# Designing a minibinder for a polysaccharide export protein

The starting design is a helical minibinder of 87 residues that rests helices 1 and 4 against the strands of its target, a polysaccharide biosynthesis/export family protein from Verrucomicrobiae. All structures and binding changes here come from a prediction model's assessment of each interface, and none is measured.

Target sequence: MAASQADNGTIKVGDELELFVTEDPVFNGRYLVRERGDIIIPDIGRIQLQGLNVESAERRVESRLEQGQIKDATVILDRIRDTGPGPAVAGASRMLVYMTGAVQKPGQHMLTVPEGRPLGVYEAILISGGTGRFADEQKVHVLRMDAKRVRHRIPVNIKLIRQGETPDPAIGQGDVVVVPEKVFGF

Starting design: MKQIVKNLMNYIIENYEPLADYFPQIAPDFESWKKKIYEIDSMNNKELIEFLEEMEKEMLRVFKNLLSESQLEYIRRIFRKVKEKLQ

In silico complex, binder last:
Amino acid sequence: MAASQADNGTIKVGDELELFVTEDPVFNGRYLVRERGDIIIPDIGRIQLQGLNVESAERRVESRLEQGQIKDATVILDRIRDTGPGPAVAGASRMLVYMTGAVQKPGQHMLTVPEGRPLGVYEAILISGGTGRFADEQKVHVLRMDAKRVRHRIPVNIKLIRQGETPDPAIGQGDVVVVPEKVFGF
Amino acid sequence: MKQIVKNLMNYIIENYEPLADYFPQIAPDFESWKKKIYEIDSMNNKELIEFLEEMEKEMLRVFKNLLSESQLEYIRRIFRKVKEKLQ
């Protein structure tokens, strides 16, 4: 069978979960679903979530918080999209990037970093689903915030990269990739 | 219950305002919401629900082409669950 296992909306090992707890922001944050299928919430402990849909996982985390300090907890979970092709490798480096504009899949992407080399901008676009209709591939740019909170705009011409005429520059943690639409006749 | 609304607003600001560094057109909405936090304690539940509906609508409008449909649905779920607590 050529089809890979489809995303059925259930929590899987290796997922990173964004957690929002309306009653107490101390529990907000990102939690990795470990190899045992659980997350660890400080002061609460281990919570088994693998195999649950998001709604059921929310109820389980709510129940566990209610056993402790929170009366009537309201939990919202979001699965951070794992866009990398192929099986997740334990211990592999991951990075979070944002795809915006004329892309097939805008939003947050958790990408697997190749062993021993940087992940390229064009490479990241491809594994995130590619550009969309009317993309201006010559005017792509990356927005990057440095340690001094200064925004940098890094132009990237993916047409030249695809043609082998320029190297594919490295993408970094937290980068925003902007793919503009072509301006027709203007 | 007012603290829950403030917790939601702070969460939204913390997680989404950094995009204003890249898309300055969204900055005025976040400035407005940061000022609104100081008014929350003086509002009743009806006013809070109406405000949350307005904030949600504006949030979805400004981010419709910046966030995925699943991320927009996450935003809808957060606002819905907070509004349900106020009722």
């Amino acid at each position: 069978m050529a089809a890979s296992q489809a995303d059925n909306g259930t929590i899987k090992v290796g997922d990173e979960l964004e957690l929002f707890v309306t009653e107490d922001p101390v529990f907000n944050g990102r939690y990795l679903v470990r190899e045992r299928g659980d997350i660890i919430i400080p002061d609460i402990g281990r919570i088994q979530l693998q195999g649950l849909n998001v709604e059921s996982a929310e109820r389980r985390v709510e129940s566990r918080l209610e056993q402790g300090q929170i009366k009537d907890a309201t939990v919202i979970l979001d699965r951070i999209r794992d866009t990398g092709p192929g099986p997740a490798v334990a211990g592999a480096s991951r990075m979070l990037v944002y795809m915006t504009g004329a892309v097939q899949k805008p939003g947050q992407h958790m990408l697997t970093v190749p062993e021993g080399r940087p992940l390229g901008v064009y490479e990241a676009i491809l594994i995130s689903g590619g550009t969309g209709r009317f993309a201006d591939e010559q005017k792509v740019h990356v927005l990057r915030m440095d340690a001094k909170r200064v925004r940098h705009r890094i132009p990237v011409n993916i047409k030249l990269i695809r043609q082998g005429e320029t190297p594919d520059p490295a993408i970094g943690q937290g980068d925003v990739v902007v793919v503009p639409e072509k301006v027709f006749g203007f | 219950m007012k603290q829950i609304v403030k917790n939601l607003m702070n969460y939204i600001i913390e997680n989404y305002e950094p995009l204003a560094d890249y898309f300055p057109q969204i900055a005025p909405d976040f400035e407005s919401w940061k000022k609104k936090i100081y008014e929350i304690d003086s509002m009743n539940n009806k006013e809070l629900i109406e405000f949350l509906e307005e904030m949600e609508k504006e949030m979805l409008r400004v981010f419709k082409n910046l966030l995925s449909e699943s991320q927009l649905e996450y935003i809808r779920r957060i606002f819905r669950k907070v509004k349900e607590k106020l009722q």

In binder helix 1, I4, L8 and Y11 lie along target T22 and F20, while Y22 reaches a separate patch around target L143 and V176. In helix 4, Y74 and I78 cover target I76, and R77, K81 and K85 form salt bridges. Each mutant is compared with the reference, the best design so far.

## Helix 1 and the loops

What does S to Y at position 68, in a binder loop, do?

Result: The prediction is essentially unchanged, so the starting design remains the reference. Serine only grazes target P106 and G107. Tyrosine lies against target T83, L96, Q108 and M110 in a shifted pose, but the extra contact brings no advantage.

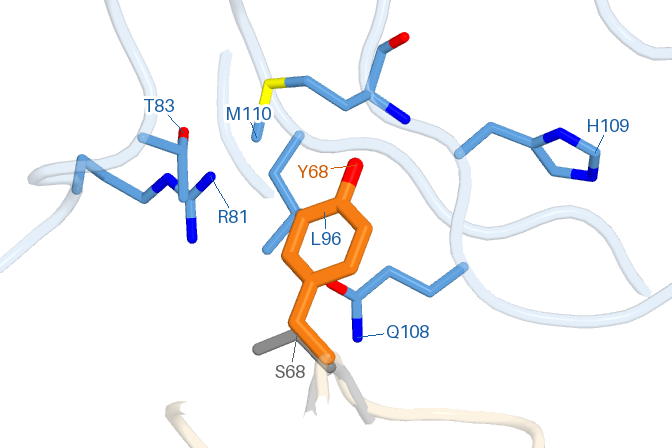
S to Y at position 68 near target L96, Q108 and M110, with the old binder laid onto the new pose (old side chain gray, new orange, target blue). Here and below, any dashes link polar atoms that lie close in one sampled model; a bond that most other predictions lack is treated as absent in the text.

How about N to R at position 15, in helix 1?

Result: This mutant comes out far ahead in the prediction and becomes the reference. Asparagine hardly reaches target E18, whereas the longer, positive arginine packs against it and forms a salt bridge. That pairing apparently outweighs the like charge of nearby target R30.

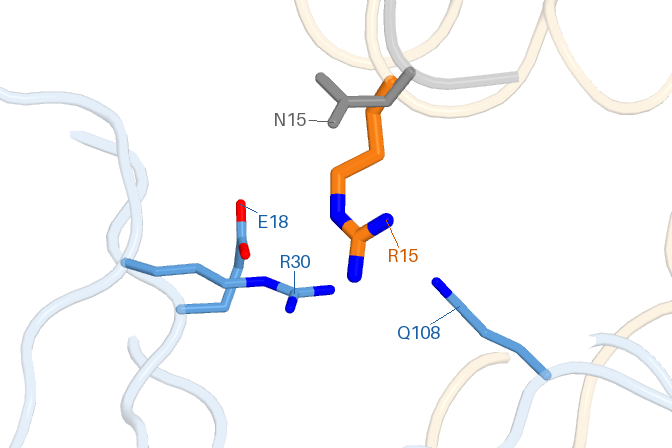
N to R at position 15, with target E18 and R30.

What follows from combining I to N at position 4, F to Y at 23, I to L at 78 and L to I at 86?

Result: Predicted binding is much weaker. Binder N4 gains a hydrogen bond to target E23, but Y23 loses the phenylalanine's packing on target T100 and V176. L78 keeps the old contacts, and position 86 stays off the interface. The pose shifts, and no single mutation can be blamed.

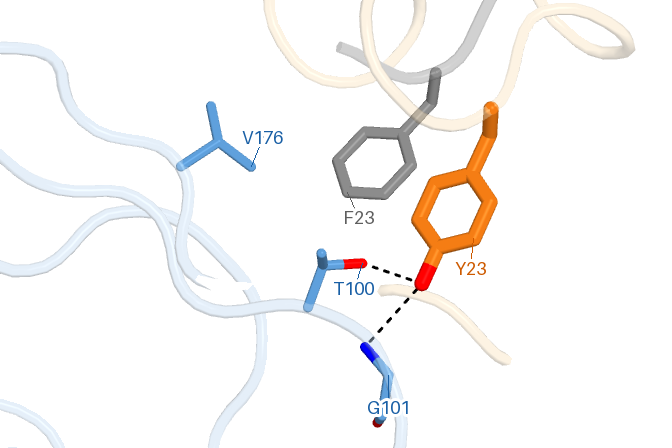
F to Y at position 23, with target T100 and V176.

What about I to K at position 4, near the start of helix 1?

Result: The mutant scores far below the reference. Lysine still touches target T22 and adds a salt bridge to target E23, but binder K85 loses its own bridge to E23 and its hydrogen bond to the backbone of target D72. The two lysines may compete for one partner.

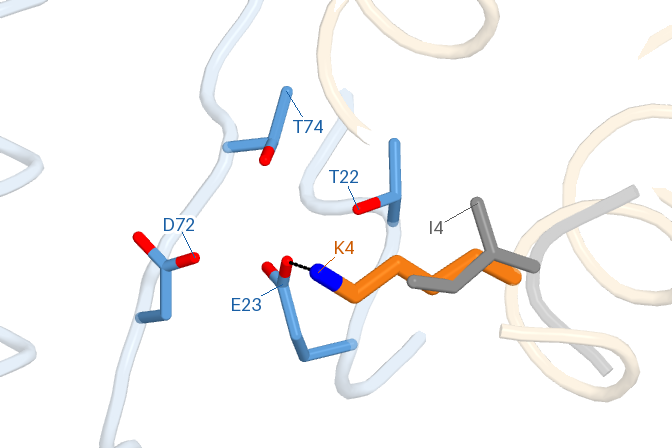
I to K at position 4, with target T22, E23 and D72.

How does L to F at position 8, a turn further along, fare?

Result: By the model, it is much less likely to bind. The ring keeps leucine's contact with target F20 and adds I76, yet binder Y11 loses its hydrogen bond to target E18, and N7 leaves target P25. The extra bulk probably unsettles helix 1, even though binder R15 finds a new bridge to target D78.

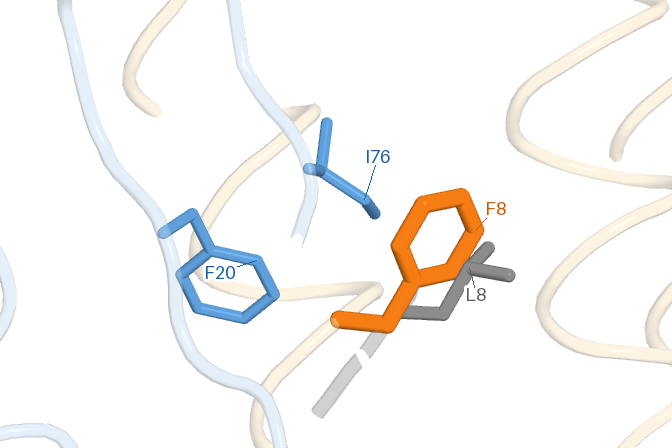
L to F at position 8, with target F20 and I76.

And L to I at position 8, with Y to Q at 16, S to Y at 68 and I to Q at 78?

Result: The combination falls behind in the prediction. Binder I8 and Q78 still touch target F20, Q16 makes no lasting contact, and Y68 meets target D82, G86 and P87 as the pose moves. A polar glutamine against hydrophobic F20 and I76 may be costly, but it is not tested alone.

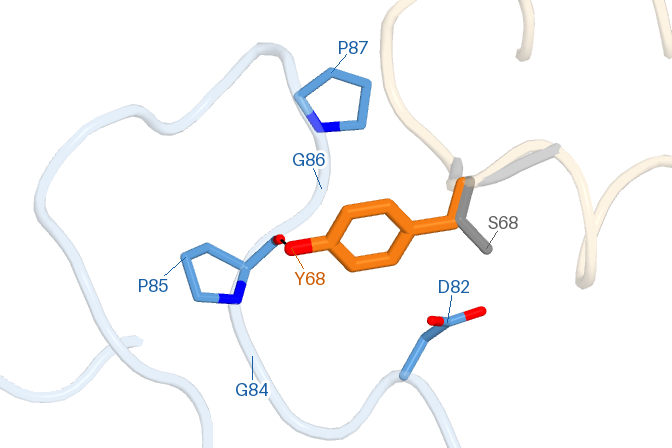
S to Y at position 68 near target D82, G86 and P87, with the old binder laid onto the new pose.

## Helix 4 and its surroundings

What happens with N to E at position 7, N to D at 65, Q to E at 71 and R to M at 77?

Result: The mutant scores far below the reference, and the model cannot place it reliably. In the reference, binder N7 hydrogen-bonds to the backbone of target T22, Q71 bonds to target Q108, and R77 bridges to target E58. Every mutation makes the binder more negative, which may suit this acidic surface poorly.

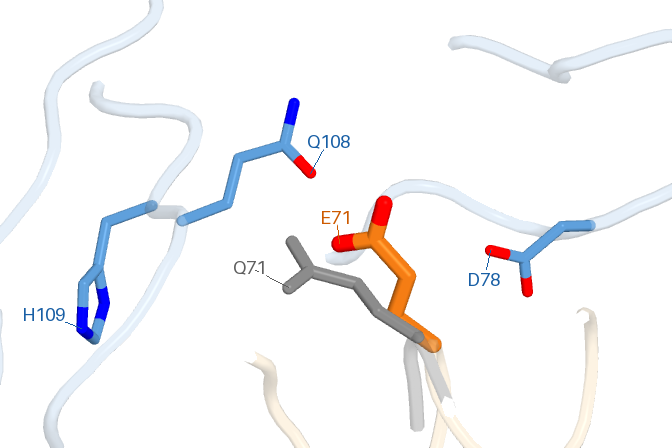
Q to E at position 71 near target D78 and Q108, with the mutant laid onto the earlier design's pose.

What does I to R at position 78, in helix 4, do alone?

Result: It is predicted to bind far more weakly, with no dependable pose. Isoleucine sits on target F20 and I76, so arginine would presumably push a long, charged side chain into a hydrophobic patch.

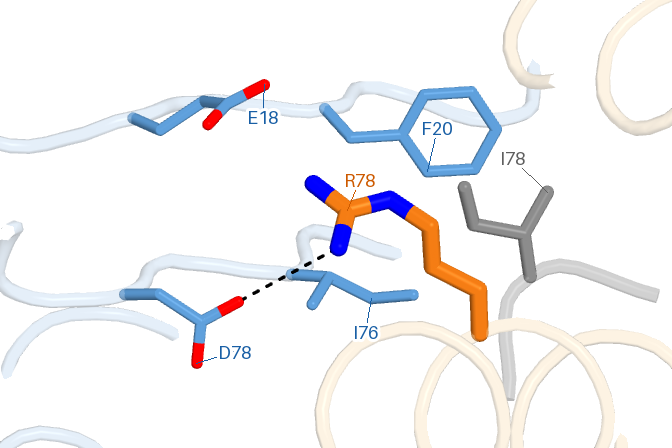
I to R at position 78, with target E18, F20, I76 and D78.

And I to S at position 78?

Result: This comes out behind in the prediction. Serine still touches target I76 but no longer reaches F20, probably leaving the patch underfilled.

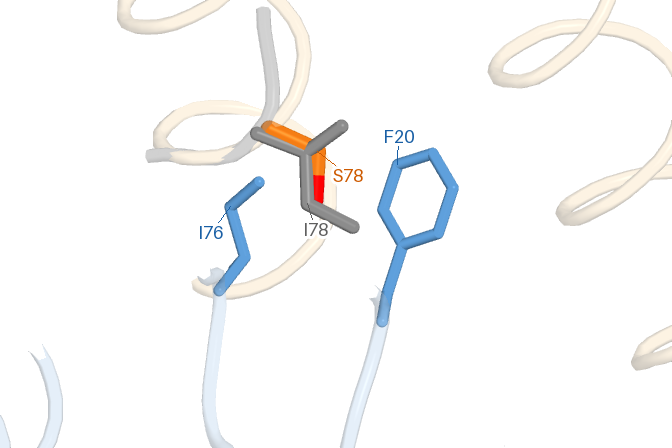
I to S at position 78, with target F20 and I76.

## Where the two helices meet the target

How does I to Y at position 4 compare?

Result: The mutant is predicted to bind more tightly and becomes the reference. Tyrosine extends the packing from target T22 to E23, while binder V82 and K85 gain packing on those two residues respectively. Unlike lysine, the uncharged ring seems to share E23 comfortably with K85.

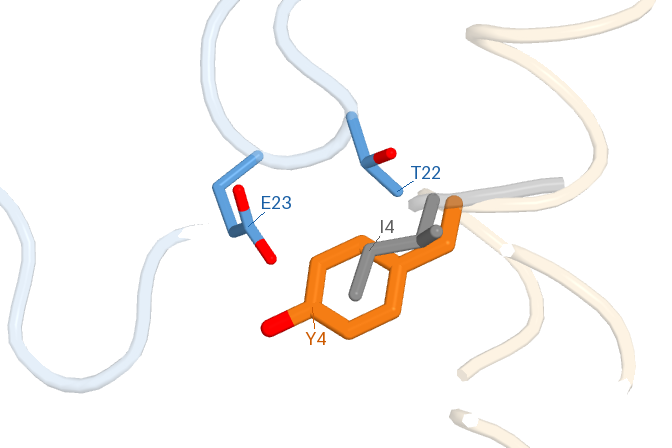
I to Y at position 4, with target T22 and E23.

What comes of N to Q at position 7, F to D at 23, S to A at 70 and Q to R at 71?

Result: Binding becomes much less likely by the model, and the pose is uncertain. The mutations replace binder residues that touch target T22, P25, T100 and Q108, but their separate effects are unknown.

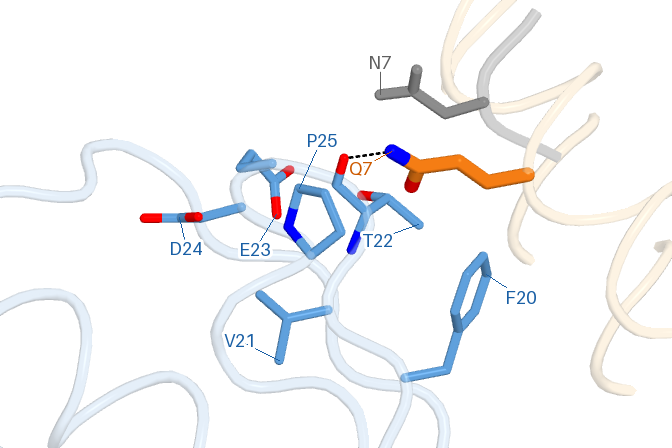
N to Q at position 7, with target T22 and P25.

What about I to L at position 78 by itself?

Result: It scores level with the reference and is not kept. Leucine covers target F20 and I76 as isoleucine does, suggesting that size and hydrophobicity matter more here than branching.

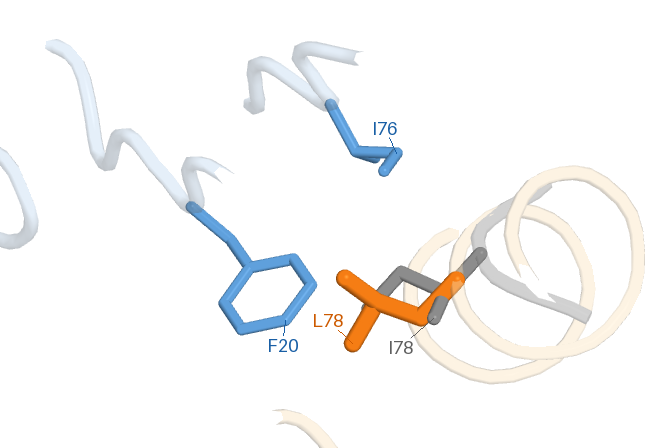
I to L at position 78, with target F20 and I76.

What if I to L at position 78 joins I to V at 12, D to N at 29 and K to R at 81?

Result: This mutant comes out ahead in the prediction, and all four mutations enter the reference. Binder positions 12 and 29 make no lasting target contact, and L78 packs as before. Binder R81 bridges to both target E58 and E62, despite nearby target R59, where the reference's lysine bridges only to E58. Arginine is a plausible contributor, but it is not isolated, and lysine also reaches E62 in some earlier designs.

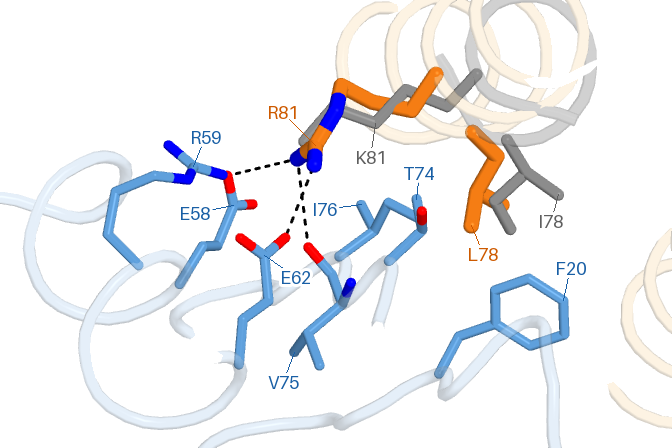
K to R at position 81 and I to L at 78, with target F20, E58, E62 and I76.

## Polar contacts around the hydrophobic patch

What does N to D at position 65, in a binder loop, do?

Result: Predicted binding barely moves, and the mutation is not kept. Asparagine skims target P106 and G107, while aspartate hydrogen-bonds to target T100 through its own backbone, which needs no particular side chain.

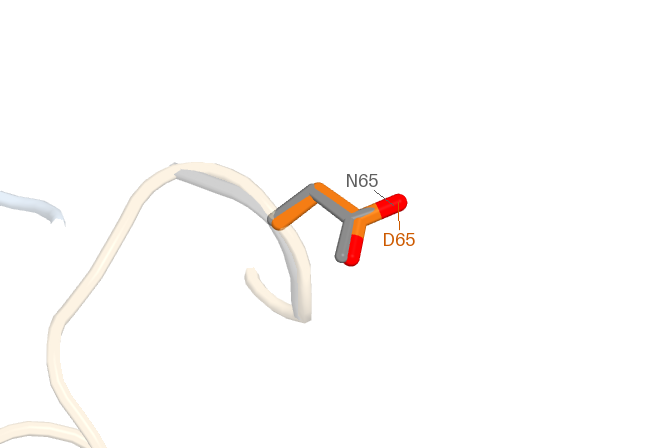
N to D at position 65, with the old binder laid onto the new pose and no target residue close enough to draw.

How about Y to S at position 11, in helix 1?

Result: The mutant drops far behind in the prediction, without a reliable pose. Tyrosine packs on target F20 and E18 and hydrogen-bonds to E18. Serine keeps a hydroxyl but is probably too short for either job.

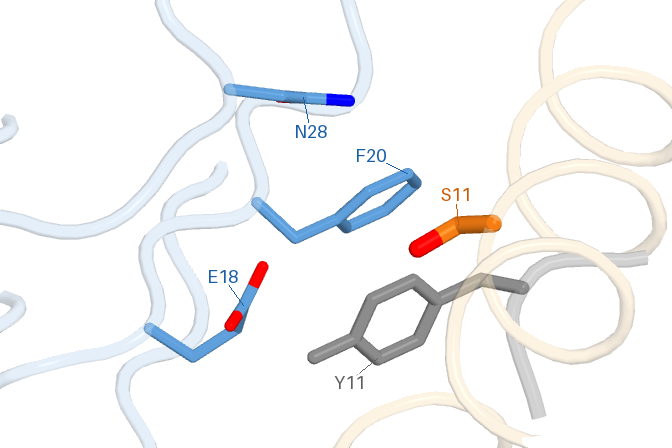
Y to S at position 11, with target E18 and F20.

And R to Y at position 77, in helix 4?

Result: It scores below the reference. Tyrosine still packs on target I76, but a neutral hydrogen bond replaces the salt bridge to target E58, and the bond to the backbone of target L77 disappears. Arginine's charge and multiple donors appear to suit this spot better.

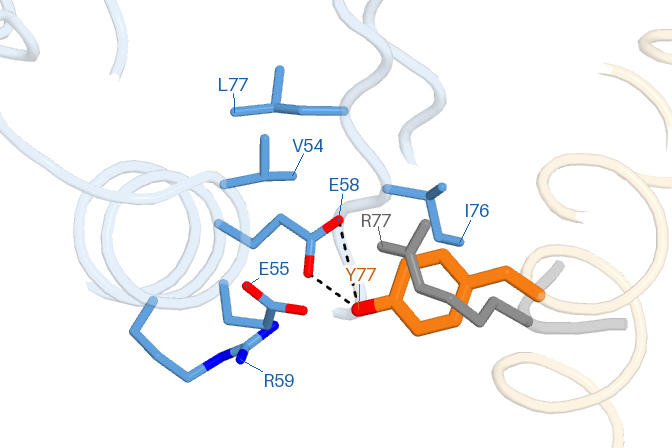
R to Y at position 77, with target E58, I76 and L77.

## What the target wants

The best design scores far above the start and has a confidently predicted interface. It carries I to Y at position 4, I to V at 12, N to R at 15, D to N at 29, I to L at 78 and K to R at 81.

Final design: MKQYVKNLMNYVIERYEPLADYFPQIAPNFESWKKKIYEIDSMNNKELIEFLEEMEKEMLRVFKNLLSESQLEYIRRLFRRVKEKLQ

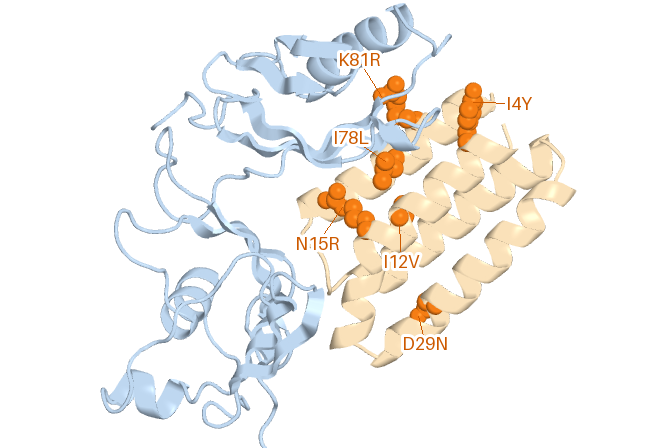
The whole final complex, with the target pale blue, the binder pale orange and side chains that differ from the start as orange spheres.

The predictions favor medium-sized hydrophobic side chains over target F20 and I76: leucine at binder position 8, and leucine or isoleucine at 78. They favor tyrosine at 11, spanning target F20 and E18, and at 4, against target T22 and E23. Binder N7, Y22 and Y74 also contact the target in the best design, though none is tested alone.

Around that center, the model prefers positive side chains facing the target's glutamates. Binder R15 pairs with E18 and R77 with E58, while the best design also sets R81 against E58 and E62, and K85 against E23.

The predictions argue against small or charged residues at binder position 78, phenylalanine at 8, lysine at 4, and giving up the ring at 11 or the charge at 77. Added contacts from loop positions 65 and 68 bring no predicted gain.